# Design review: a minibinder against a UspA domain-containing protein

Target, UspA domain-containing protein: MTVKIVIGLDGTDTGERALAFAKDLASKIDKCELIAVYVIEWSPFTFQTAEENEKRHQRREEEVAMATSRIVDPAVTALSDAGFVATGLVRHGDVAETLNRLTVEHGGSQIIVGRASSDGFAKRIFGSSTQNLVMHADVPVTVVG

Starting binder: SPNVDPAERAAIKEYYEGEIDLQAKHDLAKGKGTEQIAKILAAFLEISEKVVLSLVEEYVRRQQ

This is the structural model for those sequences.
């Protein structure tokens, strides 16, 4: 049976620590697949003119392309270079809800995310998305310090 | 419903459900109907209106 682990990326050193932990954990599992996910927070909008909607759609496309090229693809490449089976996903939505949904849908057994930098106060260490994930996820959540 | 290709629905759900759920939540709170939401959102995302409607209706059912 293949174990599947979701890694929540954030484009910072925090996400890279989560990635490093996931590689170490996966090296101890006989058949493990890694799914690197970056969630772009979606801000609902009221539809307006066709021109405004076209500009927003174009920006959405650009955000996906940038997240793919700058965050997800490098993470997948790093995992693949280390010998792991890895896929990458970019999605829009609420961060905690989207990570949980994708994990359940892909048959993942846990979610690994990084904790914010330790140079701040405790509130900065436990961001609202991480808190929501820990409180509401349907699978174990590992928060990497 | 029975006129929605299950494979197409599954692919759109997996990729777009985050956006669809949040936009539906926002627009329903403003009193818009599910058909109106699906029509506008499907045009914006350039995907099947029937599939989006099915997913908006699923969101509503999950709130029950």

All structures and binding effects described here are inferred by computation, not measured.

## Round 1: G18W

Binder G18, in helix 1, lightly brushes target H92, G93, T98 and R101. Tryptophan here is strongly disfavored by the calculation. The variant has no reliable bound structure, probably because the indole cannot fit where the helix runs so close to the target.

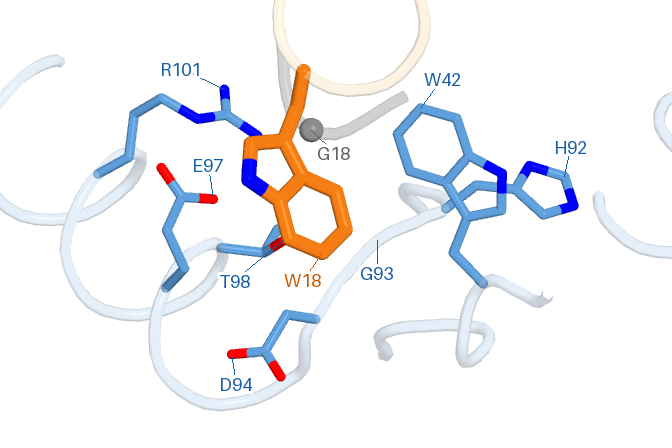
G18W near target H92, G93, T98 and R101, with the old residue gray, the new one orange and target residues blue. Only one of the repeated predictions is pictured each time, with dashes for its possible hydrogen bonds; the discussion ignores those that don't recur across predictions.

## Round 2: E19Q

This edit removes the charge from binder E19, which rests against target W42 and H92 and forms a salt bridge with R60. The calculation strongly disfavors it and cannot place the binder with confidence. Since glutamine is nearly the same size, losing the charge pair is the likely cause.

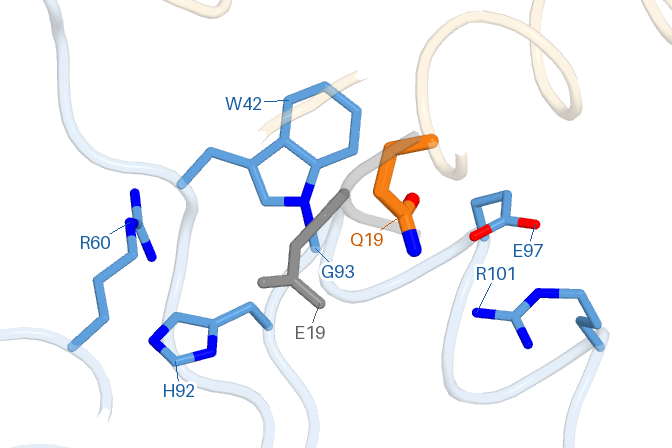
E19Q beside target W42, R60 and H92.

## Round 3: F44Y

Binder F44, in helix 2, sits among target W42, F45, R56 and H57, with a backbone hydrogen bond to H57. Tyrosine is strongly favored, and F44Y is carried forward. The ring keeps its neighbors and adds target F47, although the backbone bond disappears. Fuller packing in this aromatic patch may explain the gain.

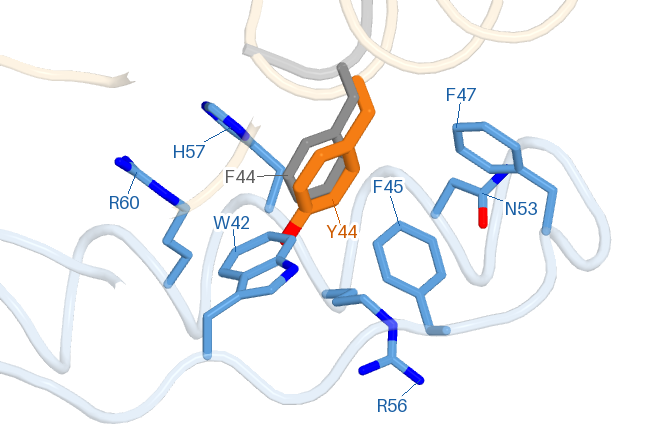
F44Y among target W42, F45, F47, R56 and H57.

## Round 4: L22Y

In helix 1, binder L22 lies against target W42, G93 and D94. Relative to the best design so far, tyrosine is heavily disfavored. It trades those partners for target P44, and binder K30 loses a hydrogen bond to target T46. The ring seems too bulky for the leucine's niche.

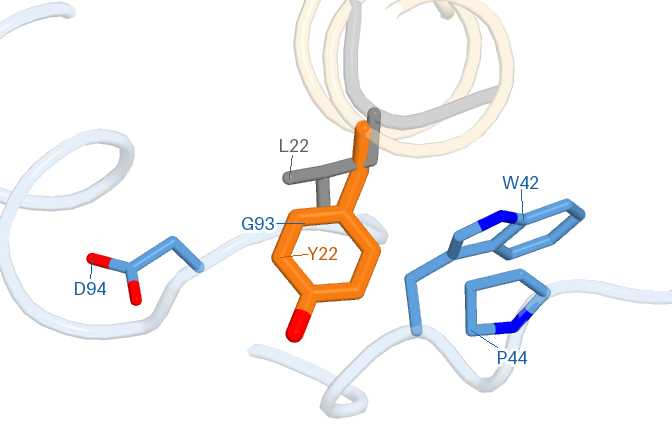
L22Y with target W42, P44, G93 and D94.

## Round 5: D21Y

Binder D21, in helix 1, sits near another negative charge, target E97. The calculation is indifferent to tyrosine, so D21 stays. Y21 finds no lasting partner, and hydrogen bonds from binder E14 and Q23 to target R101 and W42, respectively, are lost, perhaps offsetting any relief from repulsion.

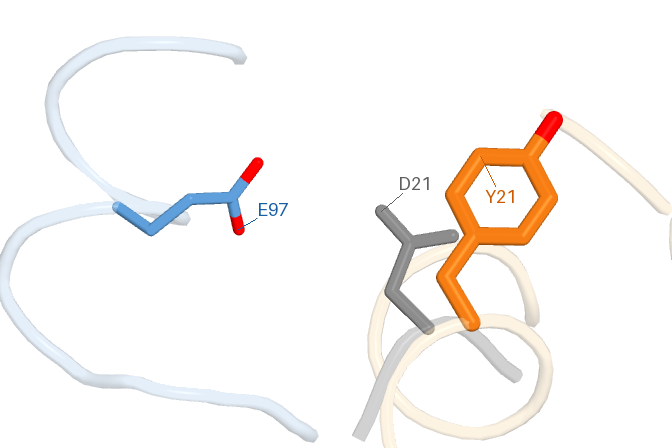
D21Y next to target E97.

## Round 6: L45F

Binder L45, at the end of helix 2, leans on target R60. Phenylalanine is disfavored by a wide margin. It still meets R60, now joined by binder Y15 and Y16, but binder E14 and Q23 lose their hydrogen bonds to target R101 and W42. The larger side chain may shift how the whole binder sits.

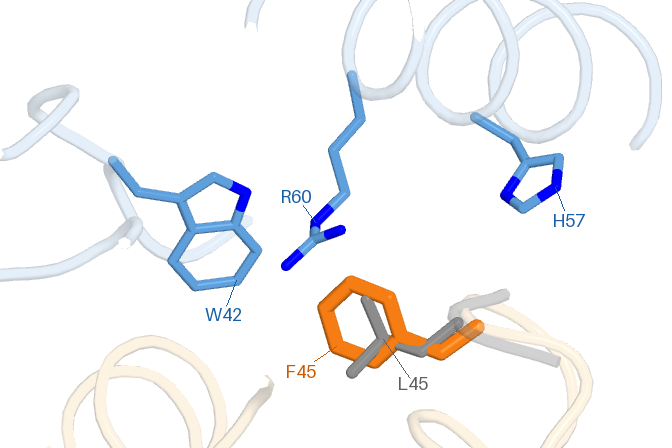
L45F with target W42, H57 and R60.

## Round 7: L41K

Binder L41, in helix 2, only grazes target F47. The calculation strongly disfavors lysine and yields no dependable complex. That light contact hardly explains the result; a charge may be costly beside the aromatic patch, or may disturb packing between the binder's helices.

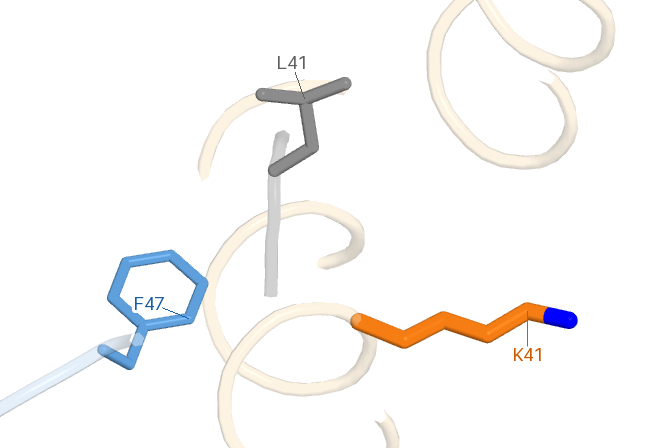
L41K near target F47, with the variant overlaid on the earlier design's pose.

## Round 8: E14R/Q23M

Both edits fall in helix 1. Binder E14 pairs with target R91, touches L102, lies near E105 and hydrogen-bonds to R101 through its backbone. Binder Q23 touches target P44 and hydrogen-bonds to W42 and the F45 backbone.

The pair is strongly disfavored, and its binding mode is uncertain. Arginine could repel R91, and methionine cannot replace the amide's hydrogen bonds, but neither effect is isolated.

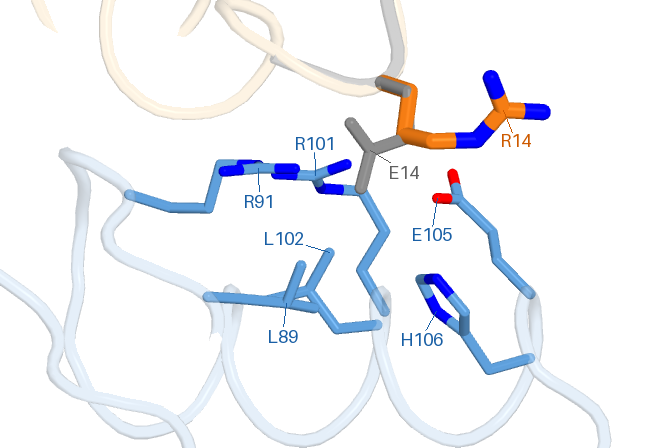
E14R near target R91, R101, L102 and E105, with the variant overlaid on the earlier design's pose.

## Round 9: I40N

Binder I40, in helix 2, contacts target F47. Asparagine is favored by the calculation and joins F44Y in the best design so far. N40 touches the same ring, so the contacts do not explain the gain; a partly exposed position might suit a polar side chain.

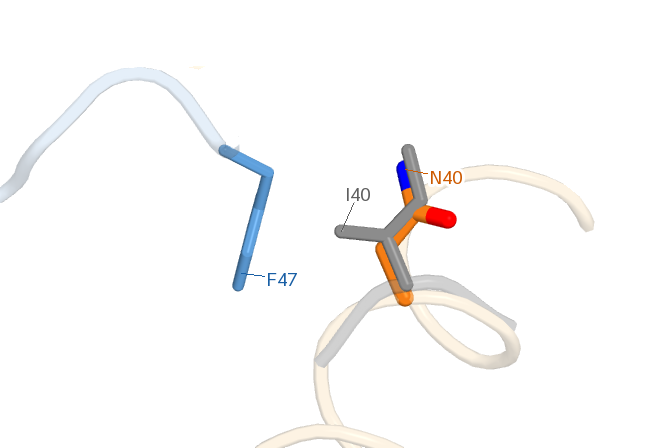
I40N beside target F47.

## Round 10: E17Q/E46K

Binder E17, in helix 1, forms a salt bridge with target R101 but lies near E105. Binder E46, in the loop after helix 2, touches target H57 and lies near E54.

The calculation favors the pair, and both edits are kept. Q17 still rests on R101 without the salt bridge, while K46 keeps H57 and pairs with E54. Easing repulsion from the target's glutamates probably helps, though each edit's share is unknown.

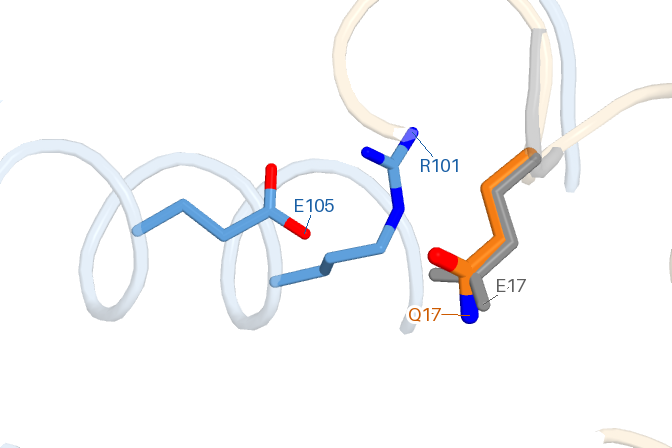
E17Q with target R101 and E105.

## Round 11: G18E/K46H

Binder G18 skims target H92, G93, T98 and R101, while binder K46 pairs with target E54 and touches H57. Together, the edits are disfavored.

E18 reaches T98 and forms a salt bridge with R101, and H46 exchanges its salt bridge for hydrogen bonds to E54 and H57. However, binder L22 leaves target D94, and binder Y44 moves from target W42 and N53 toward R60. These rearrangements may outweigh the new bonds, and either edit could be responsible.

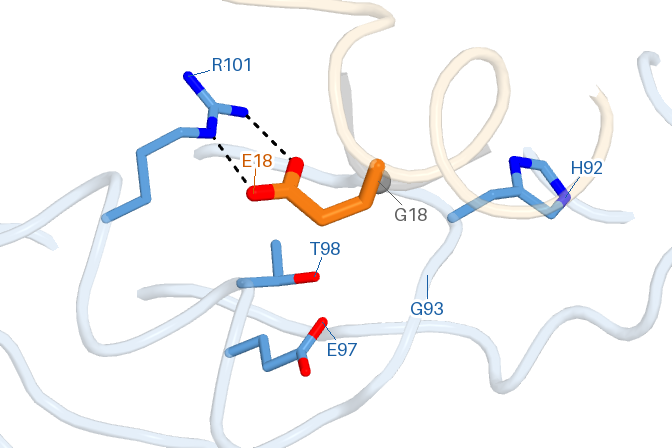
G18E near target H92, G93, T98 and R101.

## Round 12: Y44Q

In the best design so far, Y44 nestles among target W42, F45, F47, N53, R56 and H57. Glutamine is strongly disfavored by the calculation. It retains packing with F45, N53 and R56 but loses W42 and F47, and binder Q23 and L41 also part from F47. An aromatic ring appears to hold this cluster together.

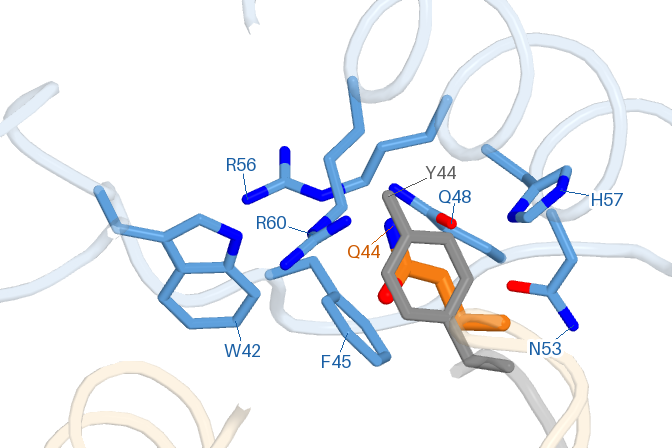
Y44Q among target W42, F45, N53, R56 and H57.

## Round 13: Y15E

Binder Y15, in helix 1, lies along target R91. Glutamate is neither favored nor disfavored, and Y15 remains. E15 also rests on R91, without forming a salt bridge, which suggests that this contact does not require a ring.

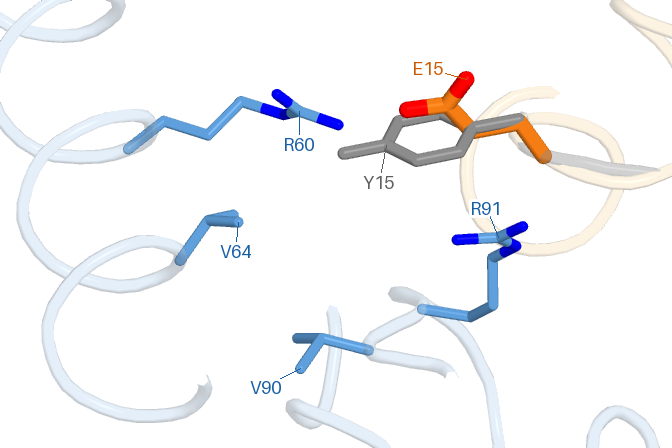
Y15E with target R60, V64, V90 and R91.

## Round 14: L22V/H26F

Binder L22 contacts target W42, G93 and D94; one helical turn along, binder H26 contacts target P44. The calculation rates the pair about level with the best design so far, and neither edit is kept. V22 retains the leucine's partners and adds P44, while F26 touches P44 and target F45. Both seem tolerated, although opposing effects could be cancelling.

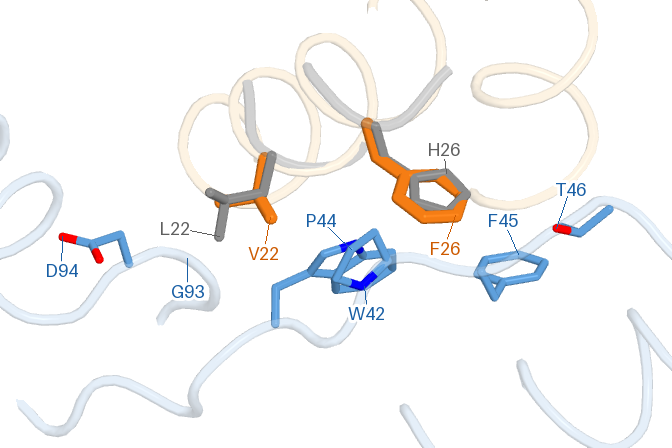
L22V/H26F with target W42, P44, F45, G93 and D94.

## Round 15: H26W

This edit enlarges binder H26, which rests on target P44. The calculation shows no clear preference, so histidine stays. W26 keeps the P44 contact; binder Q23 gains a hydrogen bond to target W42 as binder E14 loses one to target R101. The position appears to have room for different rings.

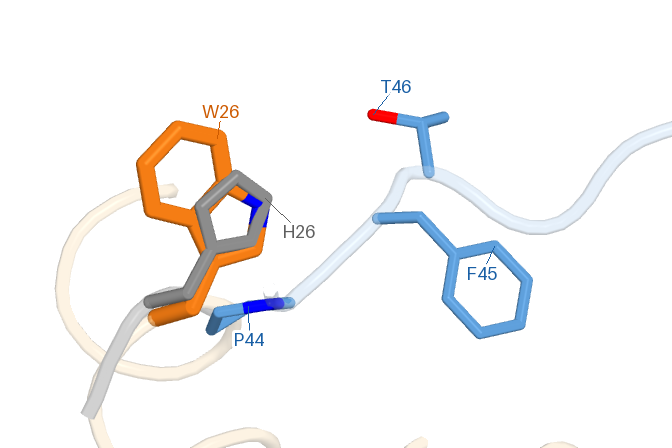
H26W near target P44, F45 and T46.

## Round 16: L22M/L41Y

Binder L22 sits against target W42, G93 and D94, and binder L41 now packs against target F47. This combination is disfavored by the calculation. M22 swaps D94 for target P44, and Y41 spreads across W42, F45 and F47, while binder Q23 loses F47 and binder Y44 loses target N53. Crowding is plausible, but cannot be assigned to either edit.

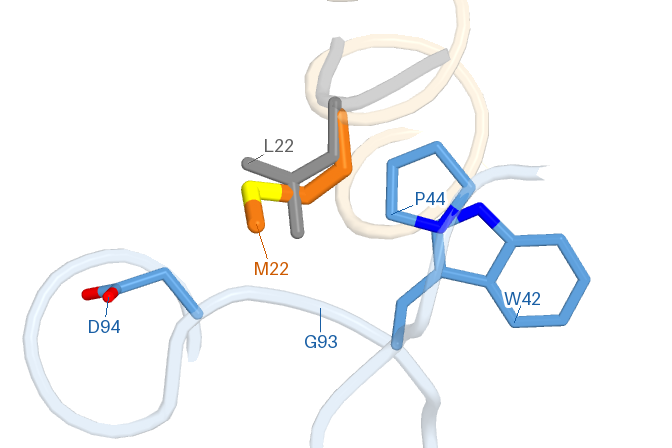
L22M with target W42, P44, G93 and D94.

## Round 17: D27E

Binder D27, in helix 1, makes only glancing contact with target F45 and F47. Lengthening it leaves predicted binding essentially unchanged, and D27 is retained. E27 is just as peripheral, so the extra methylene probably has little to engage.

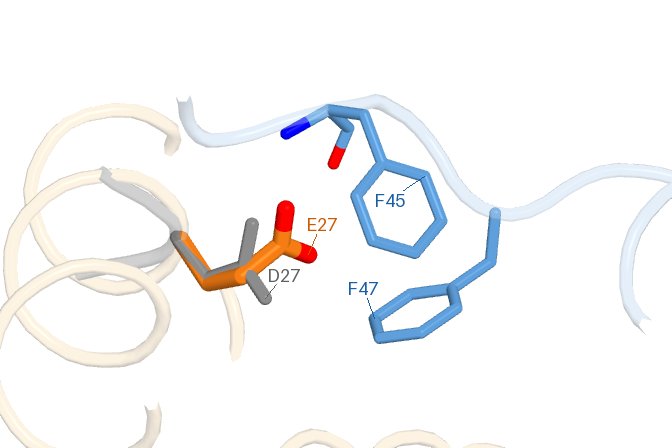
D27E near target F45 and F47.

## Round 18: Y15N/Y16W

Binder Y15 rests on target R91, and its neighbor Y16 just reaches target R60. The calculation strongly disfavors this pair. N15 hydrogen-bonds to R91 and W16 settles on R60, but binder L45 loses R60 and binder E14 loses its backbone bond to target R101. Tryptophan may displace L45, though the asparagine could also contribute.

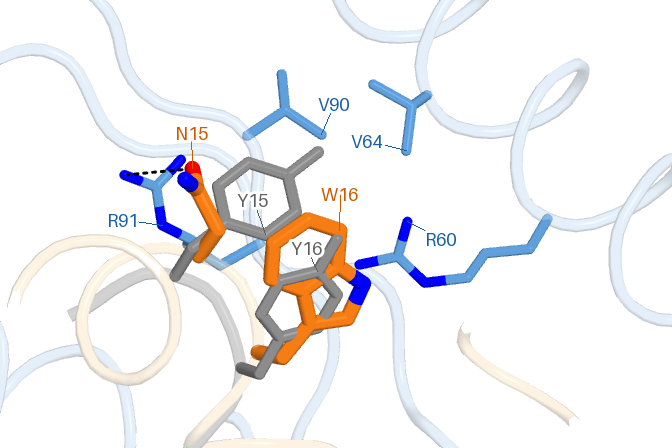
Y15N/Y16W with target R60, V64, V90 and R91.

## Round 19: K13E/Y15Q

In helix 1, the backbone of binder K13 hydrogen-bonds to target R101, while binder Y15 contacts target R91. The double edit is disfavored. Q15 keeps R91, but E13 loses the bond and only brushes R101. That loss, or added negative charge near target E105, may matter, but neither edit is tested alone.

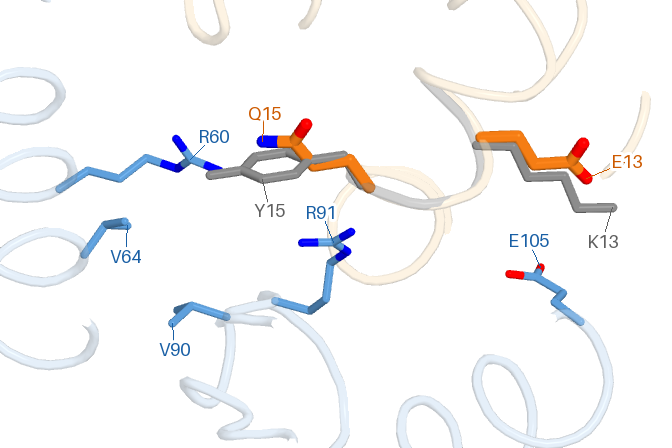
K13E/Y15Q with target R60, V90, R91 and E105.

## The best design overall

The best design carries E17Q/I40N/F44Y/E46K. The calculation strongly favors it over the starting binder and models its interface with confidence.

Final binder: SPNVDPAERAAIKEYYQGEIDLQAKHDLAKGKGTEQIAKNLAAYLKISEKVVLSLVEEYVRRQQ

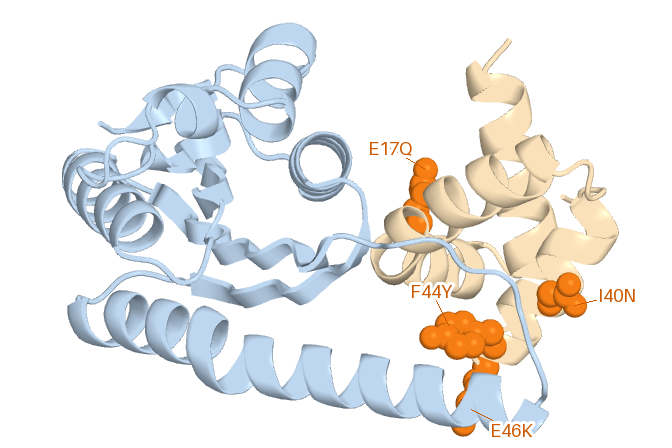
The whole final complex, with the target pale blue, the binder pale orange and side chains that differ from the start as orange spheres.

## What this target wants from a binder

The predictions favor an aromatic anchor at binder position 44, facing target W42, F45, F47, R56 and H57. Tyrosine does much better there than phenylalanine or glutamine. Nearby, they favor asparagine over isoleucine at 40 and support keeping leucines at 22, 41 and 45. Avoid tyrosine at 22, lysine at 41 and phenylalanine at 45.

Along helix 1, predicted binding appears to depend on a glutamate at 19 for target R60, and on avoiding bulk at 18, where glycine is the safest choice. Binder E14, paired with target R91, and binder Q23, bonded to the target F45 backbone, are worth preserving, though they are tested only together. The predictions also favor, as a pair, a neutral amide at 17 near target E105 and a lysine at 46 opposite target E54.

Binder positions 15, 21, 26 and 27 accept the single edits tried without clear gain. Be wary of enlarging side chains just to add contacts: in these models, the added bulk often comes with the loss of existing interactions.